Designing a minibinder against a Prevotellaceae pseudouridylate synthase

The binder covered a largely hydrophobic surface on a Prevotellaceae pseudouridylate synthase: a helix, a neighbouring strand and the loops around them, with some charged side chains and exposed backbone available for hydrogen bonding. All structures and outcomes here were predicted computationally, and none was checked by experiment.

Target sequence, possibly a single domain of the enzyme: MIDLNDIDIHELLPQQEPFVMVDKLTHFDEKKTCTRFTVRQDNLFVEAGRLDACALAENIAQTCAARLGYVNKYILKRAIQVGFIGAIRGMRVFDTPKVGDVLDTSIEVVEQIMDLTLVNAIVKMGEKTLATAEMKIALAEEVMQ

Starting minibinder, 63 residues: EIPLNPSIVLTTKDGERFLASLYTDPDDPDLVHYEVLKFNPESGEFEPLKEEDVAKYSAFRNR

Predicted starting complex, target first:
Amino acid sequence: MIDLNDIDIHELLPQQEPFVMVDKLTHFDEKKTCTRFTVRQDNLFVEAGRLDACALAENIAQTCAARLGYVNKYILKRAIQVGFIGAIRGMRVFDTPKVGDVLDTSIEVVEQIMDLTLVNAIVKMGEKTLATAEMKIALAEEVMQ
Amino acid sequence: EIPLNPSIVLTTKDGERFLASLYTDPDDPDLVHYEVLKFNPESGEFEPLKEEDVAKYSAFRNR
Repeated sequence: MIDLNDIDIHELLPQQEPFVMVDKLTHFDEKKTCTRFTVRQDNLFVEAGRLDACALAENIAQTCAARLGYVNKYILKRAIQVGFIGAIRGMRVFDTPKVGDVLDTSIEVVEQIMDLTLVNAIVKMGEKTLATAEMKIALAEEVMQ
Repeated sequence: EIPLNPSIVLTTKDGERFLASLYTDPDDPDLVHYEVLKFNPESGEFEPLKEEDVAKYSAFRNR
């Protein structure tokens, strides 16, 4: 088993800097994936010292992408696959973080039917919940290199 | 709880601008849309991402 601390998040994601919104994969199992992200002053979504709520949606989506990247790279041993948001439902935002805050995001697979995966997502800062959502992720048709 | 209707202009160090929006569907209060448009300086408008940009910014796509 690979040590998650040894993984460069950029190897799991199709996104490139400065659009990357996850720093590290912190947990992976059959149903659950967790990531960590520190809000930096120069982040594209930071305005007046706070990370915009749009970034919480992006952070959740990129946590889903990190799961796909891990599965493709380390389990299936194939190229990174592009996914896209099929739907966001029930999204609630309770607060937005400031520069310097650390986000811990988790997604849990609720259902997988064909090429659609439904997850429940929670974005936390310490014990505080910043956002929750259901997100349906569709896989792009595989593009072999 | 913060209402879902934010939008923000994102500006890269190279001066590229994007408009990110997160909003509730007008006909389905449970459905939320997340969209990103790229500013085209020649047209003066924010436009959908070109195919070449999509993989680079992939989390911005809905289908």

Each variant was made from, and compared with, the best design so far. Edited residues are always the binder's, and the partners they touch are the target's.

1. Tyr57→Phe changed a loop residue that rested on target Phe19. Think of it as a predicted upgrade to binding, and it was kept. The new ring also reached target Phe45 and Glu58, although binder Lys56 lost a backbone hydrogen bond to target Gln16. Removing the hydroxyl probably let the ring settle further into this aromatic patch.

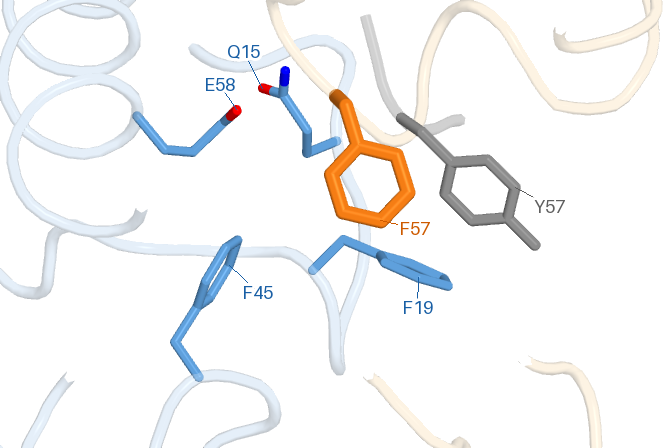
Tyr57→Phe, with the old side chain gray, the new one orange, and target Gln15, Phe19, Phe45 and Glu58 blue. Throughout, dashed lines are the polar contacts of just the one model drawn; the discussion ignores those that don't recur across predictions.

2. Pro6→Ile, Glu35→Asp, Glu45→Arg and Ala55→Ile came together. Pro6, in the first strand, touched target Ala53 and Cys54, helical Ala55 grazed Pro14 and Gln15, and neither glutamate had a steady partner. After these edits, the binder was predicted to hold on more tightly, and all four were carried forward. Ile6 kept the same partners, while Ile55 lay against target Pro14 and Val82. Added hydrophobic contact or a more regular strand may have helped, but no edit was tested alone.

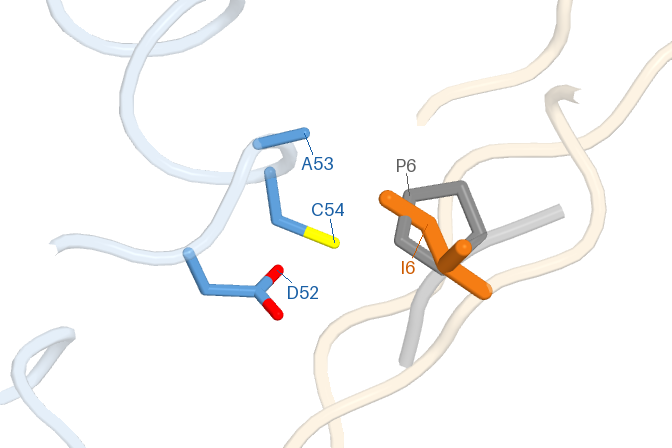
Pro6→Ile beside target Asp52, Ala53 and Cys54.

3. In Ile8→Leu, Leu31→Phe and Val32→Glu, the isoleucine had touched target Phe45, Asp52 and Cys54, the leucine Arg89, and the valine Met91 and Ile88, whose backbone it also paired with. One would expect this variant to bind far more weakly, and it was dropped. Leu8 shifted to target Ala57, Glu58 and Ile85, while Phe31 and Glu32 largely disengaged. A charge facing hydrophobic residues may have displaced the binder.

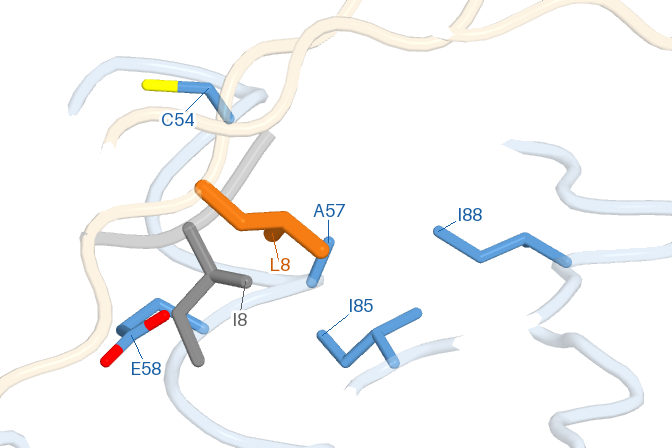
Ile8→Leu, with the old binder overlaid on the new pose, near target Cys54, Ala57, Glu58 and Ile85.

4. Leu4→Pro, Ile8→Thr and Leu22→Val altered residues lying against target Met91 and Val93 (Leu4), Phe45, Asp52 and Cys54 (Ile8), and Cys54 and Met91 (Leu22). Incorporating them sharply reduced predicted affinity, so they were discarded. Pro4 had no lasting contact, Thr8 kept only Asp52, and Val22 only Cys54. The shorter side chains probably left hydrophobic surface uncovered.

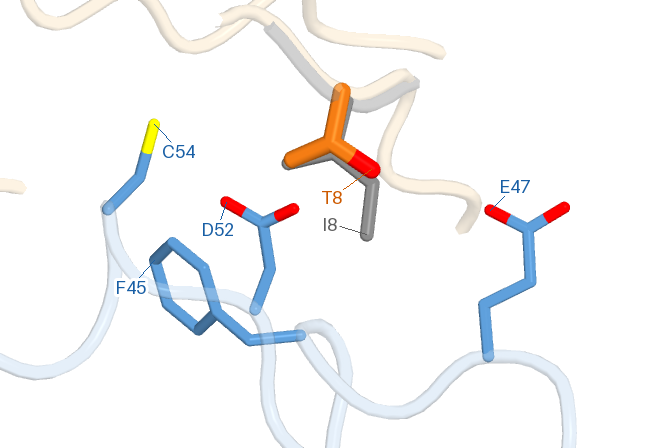
Ile8→Thr with target Phe45, Glu47, Asp52 and Cys54.

5. Thr24→Arg replaced a second-strand residue with no steady target contact. Think of it as a roughly neutral edit for predicted binding, and the best design so far stayed in place. Arg24 formed a hydrogen bond to the backbone of target Met91, perhaps gaining only enough to pay for restraining a long, flexible side chain.

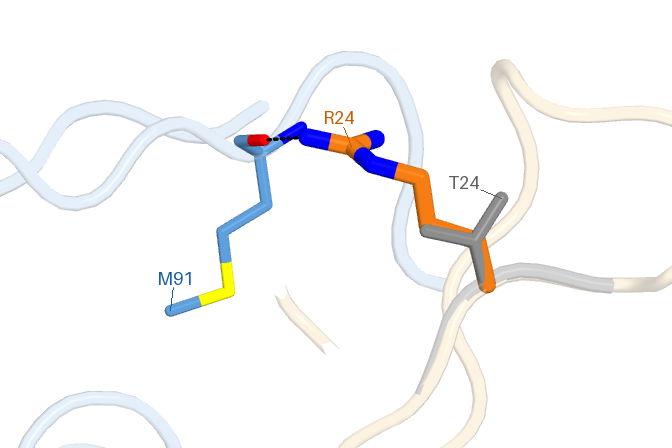
Thr24→Arg next to target Met91.

6. Before Glu1→Pro, Leu22→Lys and Ile55→Asn, Glu1 made a salt bridge with target Arg92 and touched Phe94, Leu22 sat on Cys54 and Met91, and Ile55 on Pro14 and Val82. After the edits, the modelled binder held on far more loosely, and none was kept. The salt bridge disappeared, Lys22 retained only Met91, and Asn55 only Pro14. Losing a charge pair while making hydrophobic contacts polar likely explains the drop.

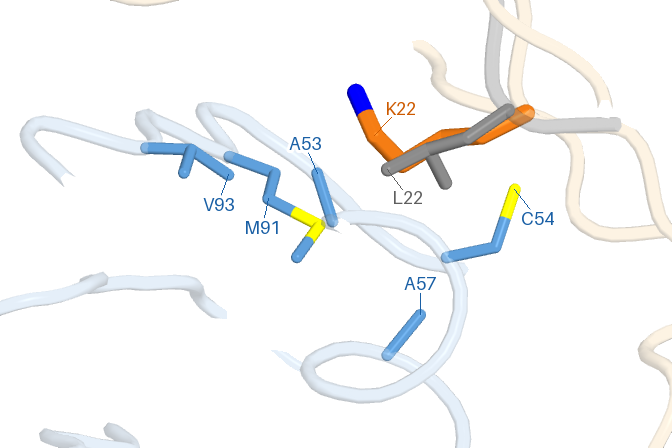
Leu22→Lys among target Ala53, Cys54, Ala57, Met91 and Val93.

7. Ile2→Leu, Val32→Phe and Phe57→Tyr changed residues touching target Val93 and Asp95, Ile88 and Met91, and Phe19, Phe45 and Glu58, respectively. One would expect weaker binding from this variant, which was set aside. Leu2 and Phe32 preserved their backbone hydrogen bonds, but Tyr57 reached only Phe19. That agreed with the first variant, though the bulkier Phe32 may also have contributed.

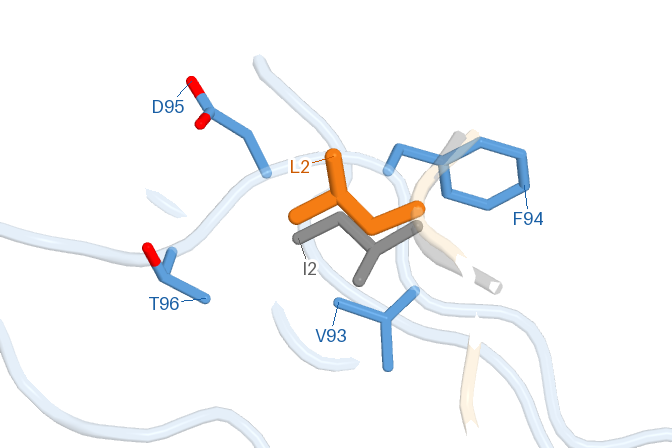
Ile2→Leu alongside target Val93, Phe94, Asp95 and Thr96.

8. Glu1→Arg, Ile2→Leu, Leu10→Lys and Glu16→Leu were combined. Glu1 had paired with target Arg92 and Ile2 with the Val93 backbone, while Leu10 covered Leu44 and Phe45, and Glu16 brushed Phe19. Incorporating the edits greatly lowered computed affinity, and they were dropped. Arg1 faced the like charge of target Arg92, and both new leucines lacked steady partners. Lys10 gained a salt bridge to target Glu47, apparently too little to offset the disrupted N-terminus.

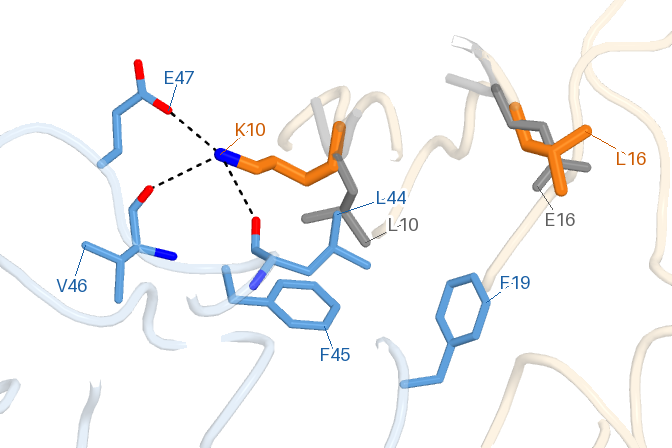
Leu10→Lys and Glu16→Leu with target Phe19, Leu44, Phe45 and Glu47.

9. Leu4→Asp, Leu10→Asp, Leu22→Phe and Phe57→Met replaced side chains that together covered much of the site, including target Met91, Val93, Leu44, Phe45, Cys54 and Phe19. Think of this set as a large predicted downgrade, and it was not kept. The binder could not be placed reliably, so no contacts explain the result, though burying aspartates against hydrophobic surface would plausibly be costly.

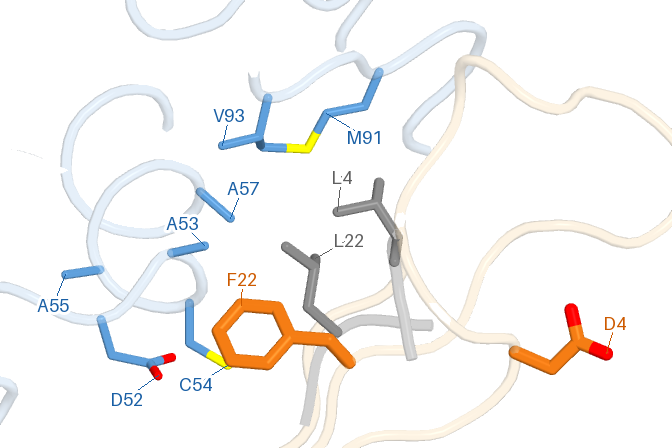
Leu22→Phe and Leu4→Asp, overlaid on the earlier pose, near target Cys54, Met91 and Val93.

10. Leu10→Met, Leu31→Met, Val32→Ile and Ser58→Pro came next. The first three had touched target Leu44 and Phe45, Arg89, and Ile88 and Met91, respectively, while loop residue Ser58 hydrogen-bonded to Glu58 and the Ile85 backbone. After these edits, the predicted grip was looser, and they were discarded. Met10 kept its partners, Met31 made only glancing contact, Ile32 lost Met91, and Pro58 touched only Gln15. Proline lacks both a hydroxyl and a backbone NH, which probably accounted for part of the loss.

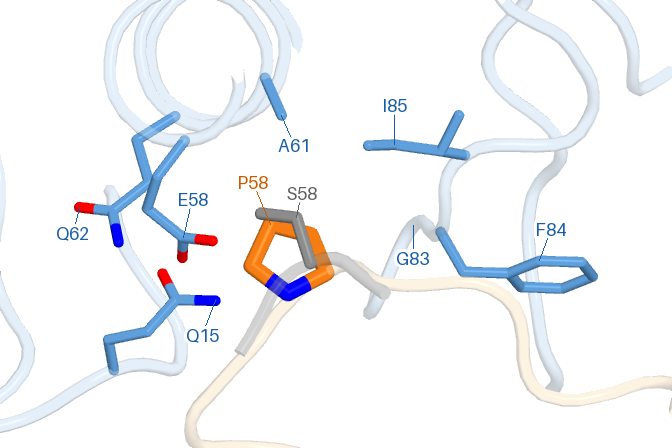
Ser58→Pro near target Gln15, Glu58, Phe84 and Ile85.

11. Thr24→Arg, Val54→Phe and Arg61→Gln changed strand, helix and loop positions, none in steady contact with the target. One would expect this variant to bind more tightly, and it became the best design so far. Arg24 again bonded to the backbone of target Met91, while Phe54 and Gln61 found no regular partner. Since Thr24→Arg alone had been neutral, the other edits or the combination presumably mattered, but the contacts did not show how.

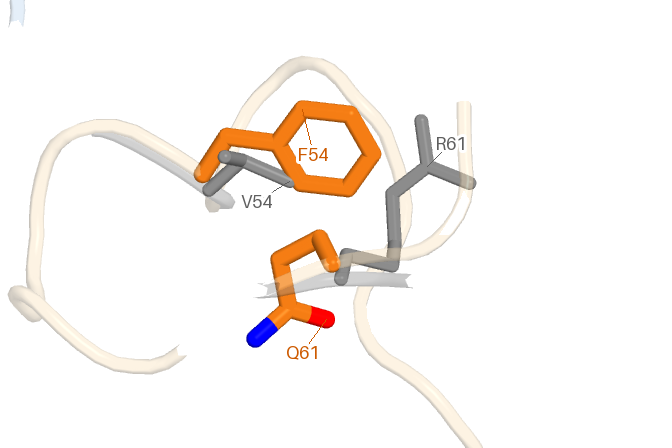
Arg61→Gln and Val54→Phe, with no target residue near enough to draw.

12. In Leu49→Ala, Ile55→Gly and Lys56→Leu, the loop leucine had no steady partner, while helical Ile55 and Lys56 touched target Val82 and Phe19, respectively. Incorporating the edits reduced predicted affinity, so they were left out. Leu56 still met Phe19, but Gly55 only skimmed Pro14 and Gln15. Glycine may have cost both hydrophobic contact and helix stability.

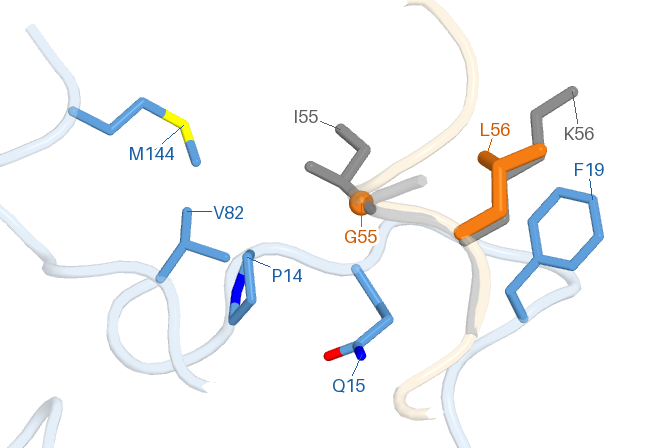
Ile55→Gly and Lys56→Leu with target Pro14, Gln15, Phe19 and Val82.

13. Glu1→Asp, Leu10→His and Ser21→Asn altered, in order, the salt bridge to target Arg92, the cover over Leu44 and Phe45, and a faint contact with Cys54. Think of them as a major downgrade to modelled binding, and none was retained. No dependable pose emerged, so it is only a guess that polar histidine suited the hydrophobic loop poorly.

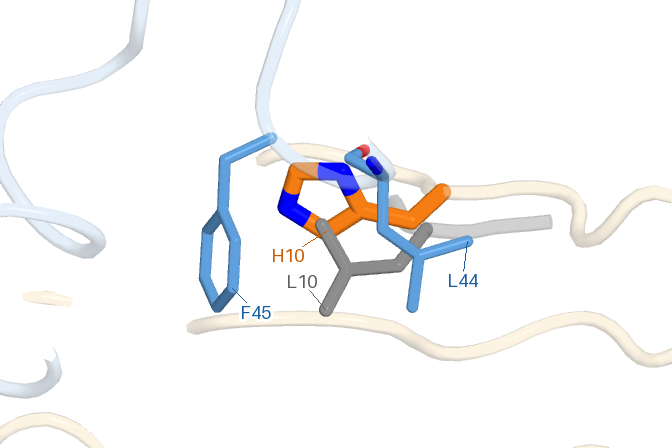
Leu10→His, overlaid on the earlier pose, beside target Leu44 and Phe45.

14. Before Leu4→Phe, Ala20→Gly and Tyr34→Arg, Leu4 touched target Met91 and Val93, Ala20 touched Cys54, and third-strand Tyr34 lay over Ala57, Glu58 and Ile85, hydrogen-bonding to Glu58. After the edits, the binder was predicted to hold on much more loosely, and they were dropped. Phe4 kept its partners, Gly20 hardly reached Cys54, and Arg34 made only a salt bridge with Glu58. The charge pair apparently could not replace the lost close packing.

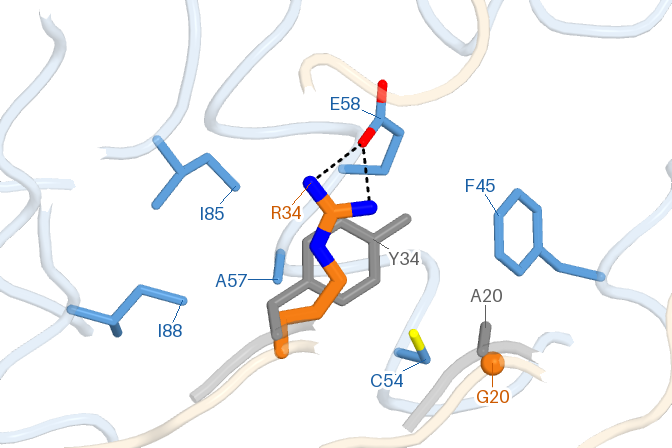
Tyr34→Arg and Ala20→Gly with target Cys54, Ala57, Glu58 and Ile85.

15. Leu10→Thr, Glu16→Leu, Lys56→Phe and Phe57→Arg surrounded the aromatic patch. Leu10 had covered target Leu44 and Phe45, Glu16 grazed Phe19, Lys56 leaned on it, and Phe57 touched both rings. One would expect far weaker binding from this variant, which was discarded. Thr10 and Phe56 kept their partners, but Arg57 had none, and binder Tyr34 and Ser58 lost packing against target Ile85. Removing the ring at position 57 may have loosened its surroundings.

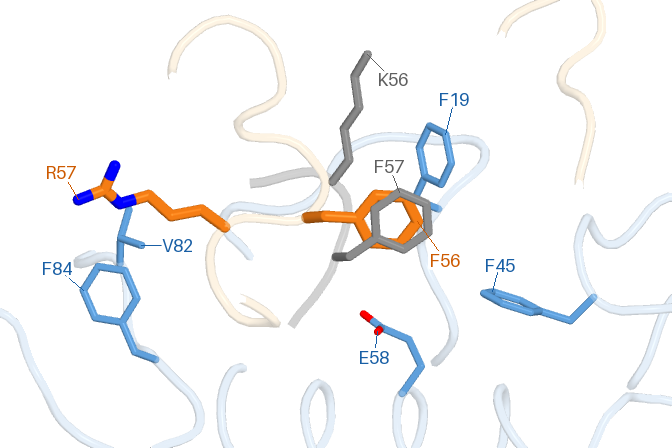
Phe57→Arg and Lys56→Phe, with the old binder overlaid on the new pose, near target Phe19, Phe45 and Glu58.

16. Leu22→Tyr, Val32→Met and Lys56→Ile changed residues touching target Ala53, Cys54 and Met91 (Leu22), Ile88 and Met91 (Val32), and Phe19 (Lys56). Incorporating them cut predicted affinity steeply, and they were not kept. Ile56 stayed on Phe19, but Tyr22 retained only Met91, Met32 only Ile88, and binder Arg24 lost its hydrogen bond. The larger side chains probably fitted poorly around target Met91.

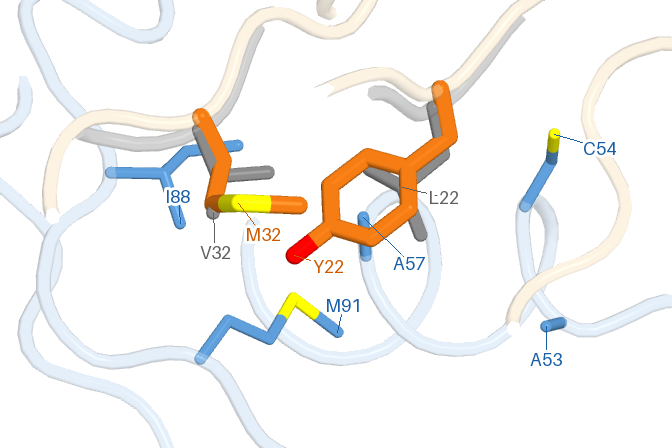
Leu22→Tyr and Val32→Met among target Ala53, Cys54, Ile88 and Met91.

17. In Glu16→Gln, Ala20→Glu and Ala59→Leu, second-strand Ala20 had sat against target Cys54, while Glu16 only brushed Phe19, and Ala59 grazed Glu58 and Phe84. Think of these edits as a large predicted downgrade, and they were dropped. The pose was too uncertain to read contacts from, but a glutamate may have been too large and too charged to face Cys54.

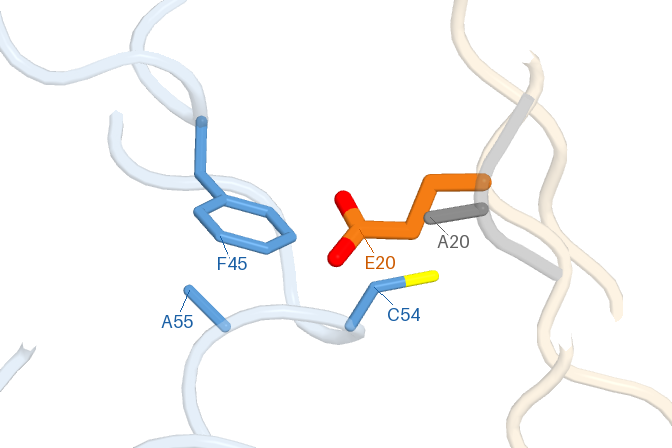
Ala20→Glu, overlaid on the earlier pose, near target Phe45, Cys54 and Ala55.

The best design overall was variant 11, which had a confidently modelled interface and was predicted to bind far better than the start. It carried Pro6→Ile, Thr24→Arg, Glu35→Asp, Glu45→Arg, Val54→Phe, Ala55→Ile, Tyr57→Phe and Arg61→Gln.

Final sequence: EIPLNISIVLTTKDGERFLASLYRDPDDPDLVHYDVLKFNPESGRFEPLKEEDFIKFSAFQNR

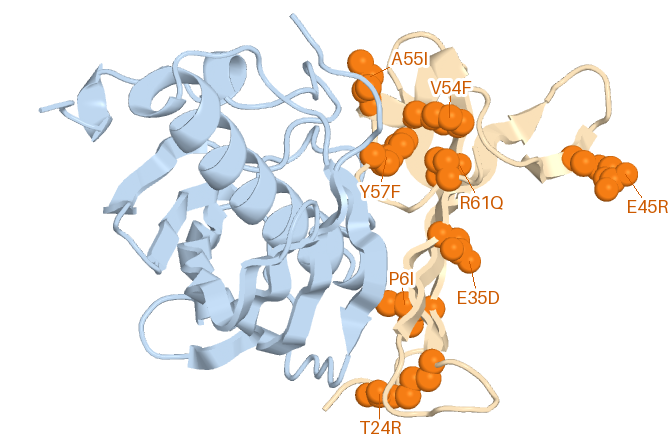
The whole final complex, with the target pale blue, the binder pale orange and side chains that differ from the start as orange spheres.

For this target, the predictions favored a closely fitted hydrophobic face. Binder Leu4, Ile6, Ile8, Ala20, Leu22 and Val32 covered the region around target Cys54, Ile88 and Met91, Leu10 covered target Leu44 and Phe45, and Ile55 reached target Val82. The clearest single preference was phenylalanine over tyrosine at binder position 57, against target Phe19 and Phe45.

The favored designs also kept their polar anchors: acidic binder residues 1, 28 and 30 facing target Arg92 and Arg89, binder Tyr34 and Ser58 hydrogen-bonding to target Glu58, and backbone pairing through binder positions 2, 30, 32 and 58. The predictions argued against new charges on the hydrophobic face, larger side chains at 22 and 32, glycine at 20 or 55, and proline at 1, 4 or 58. Those warnings came from combined edits, so each is less certain on its own.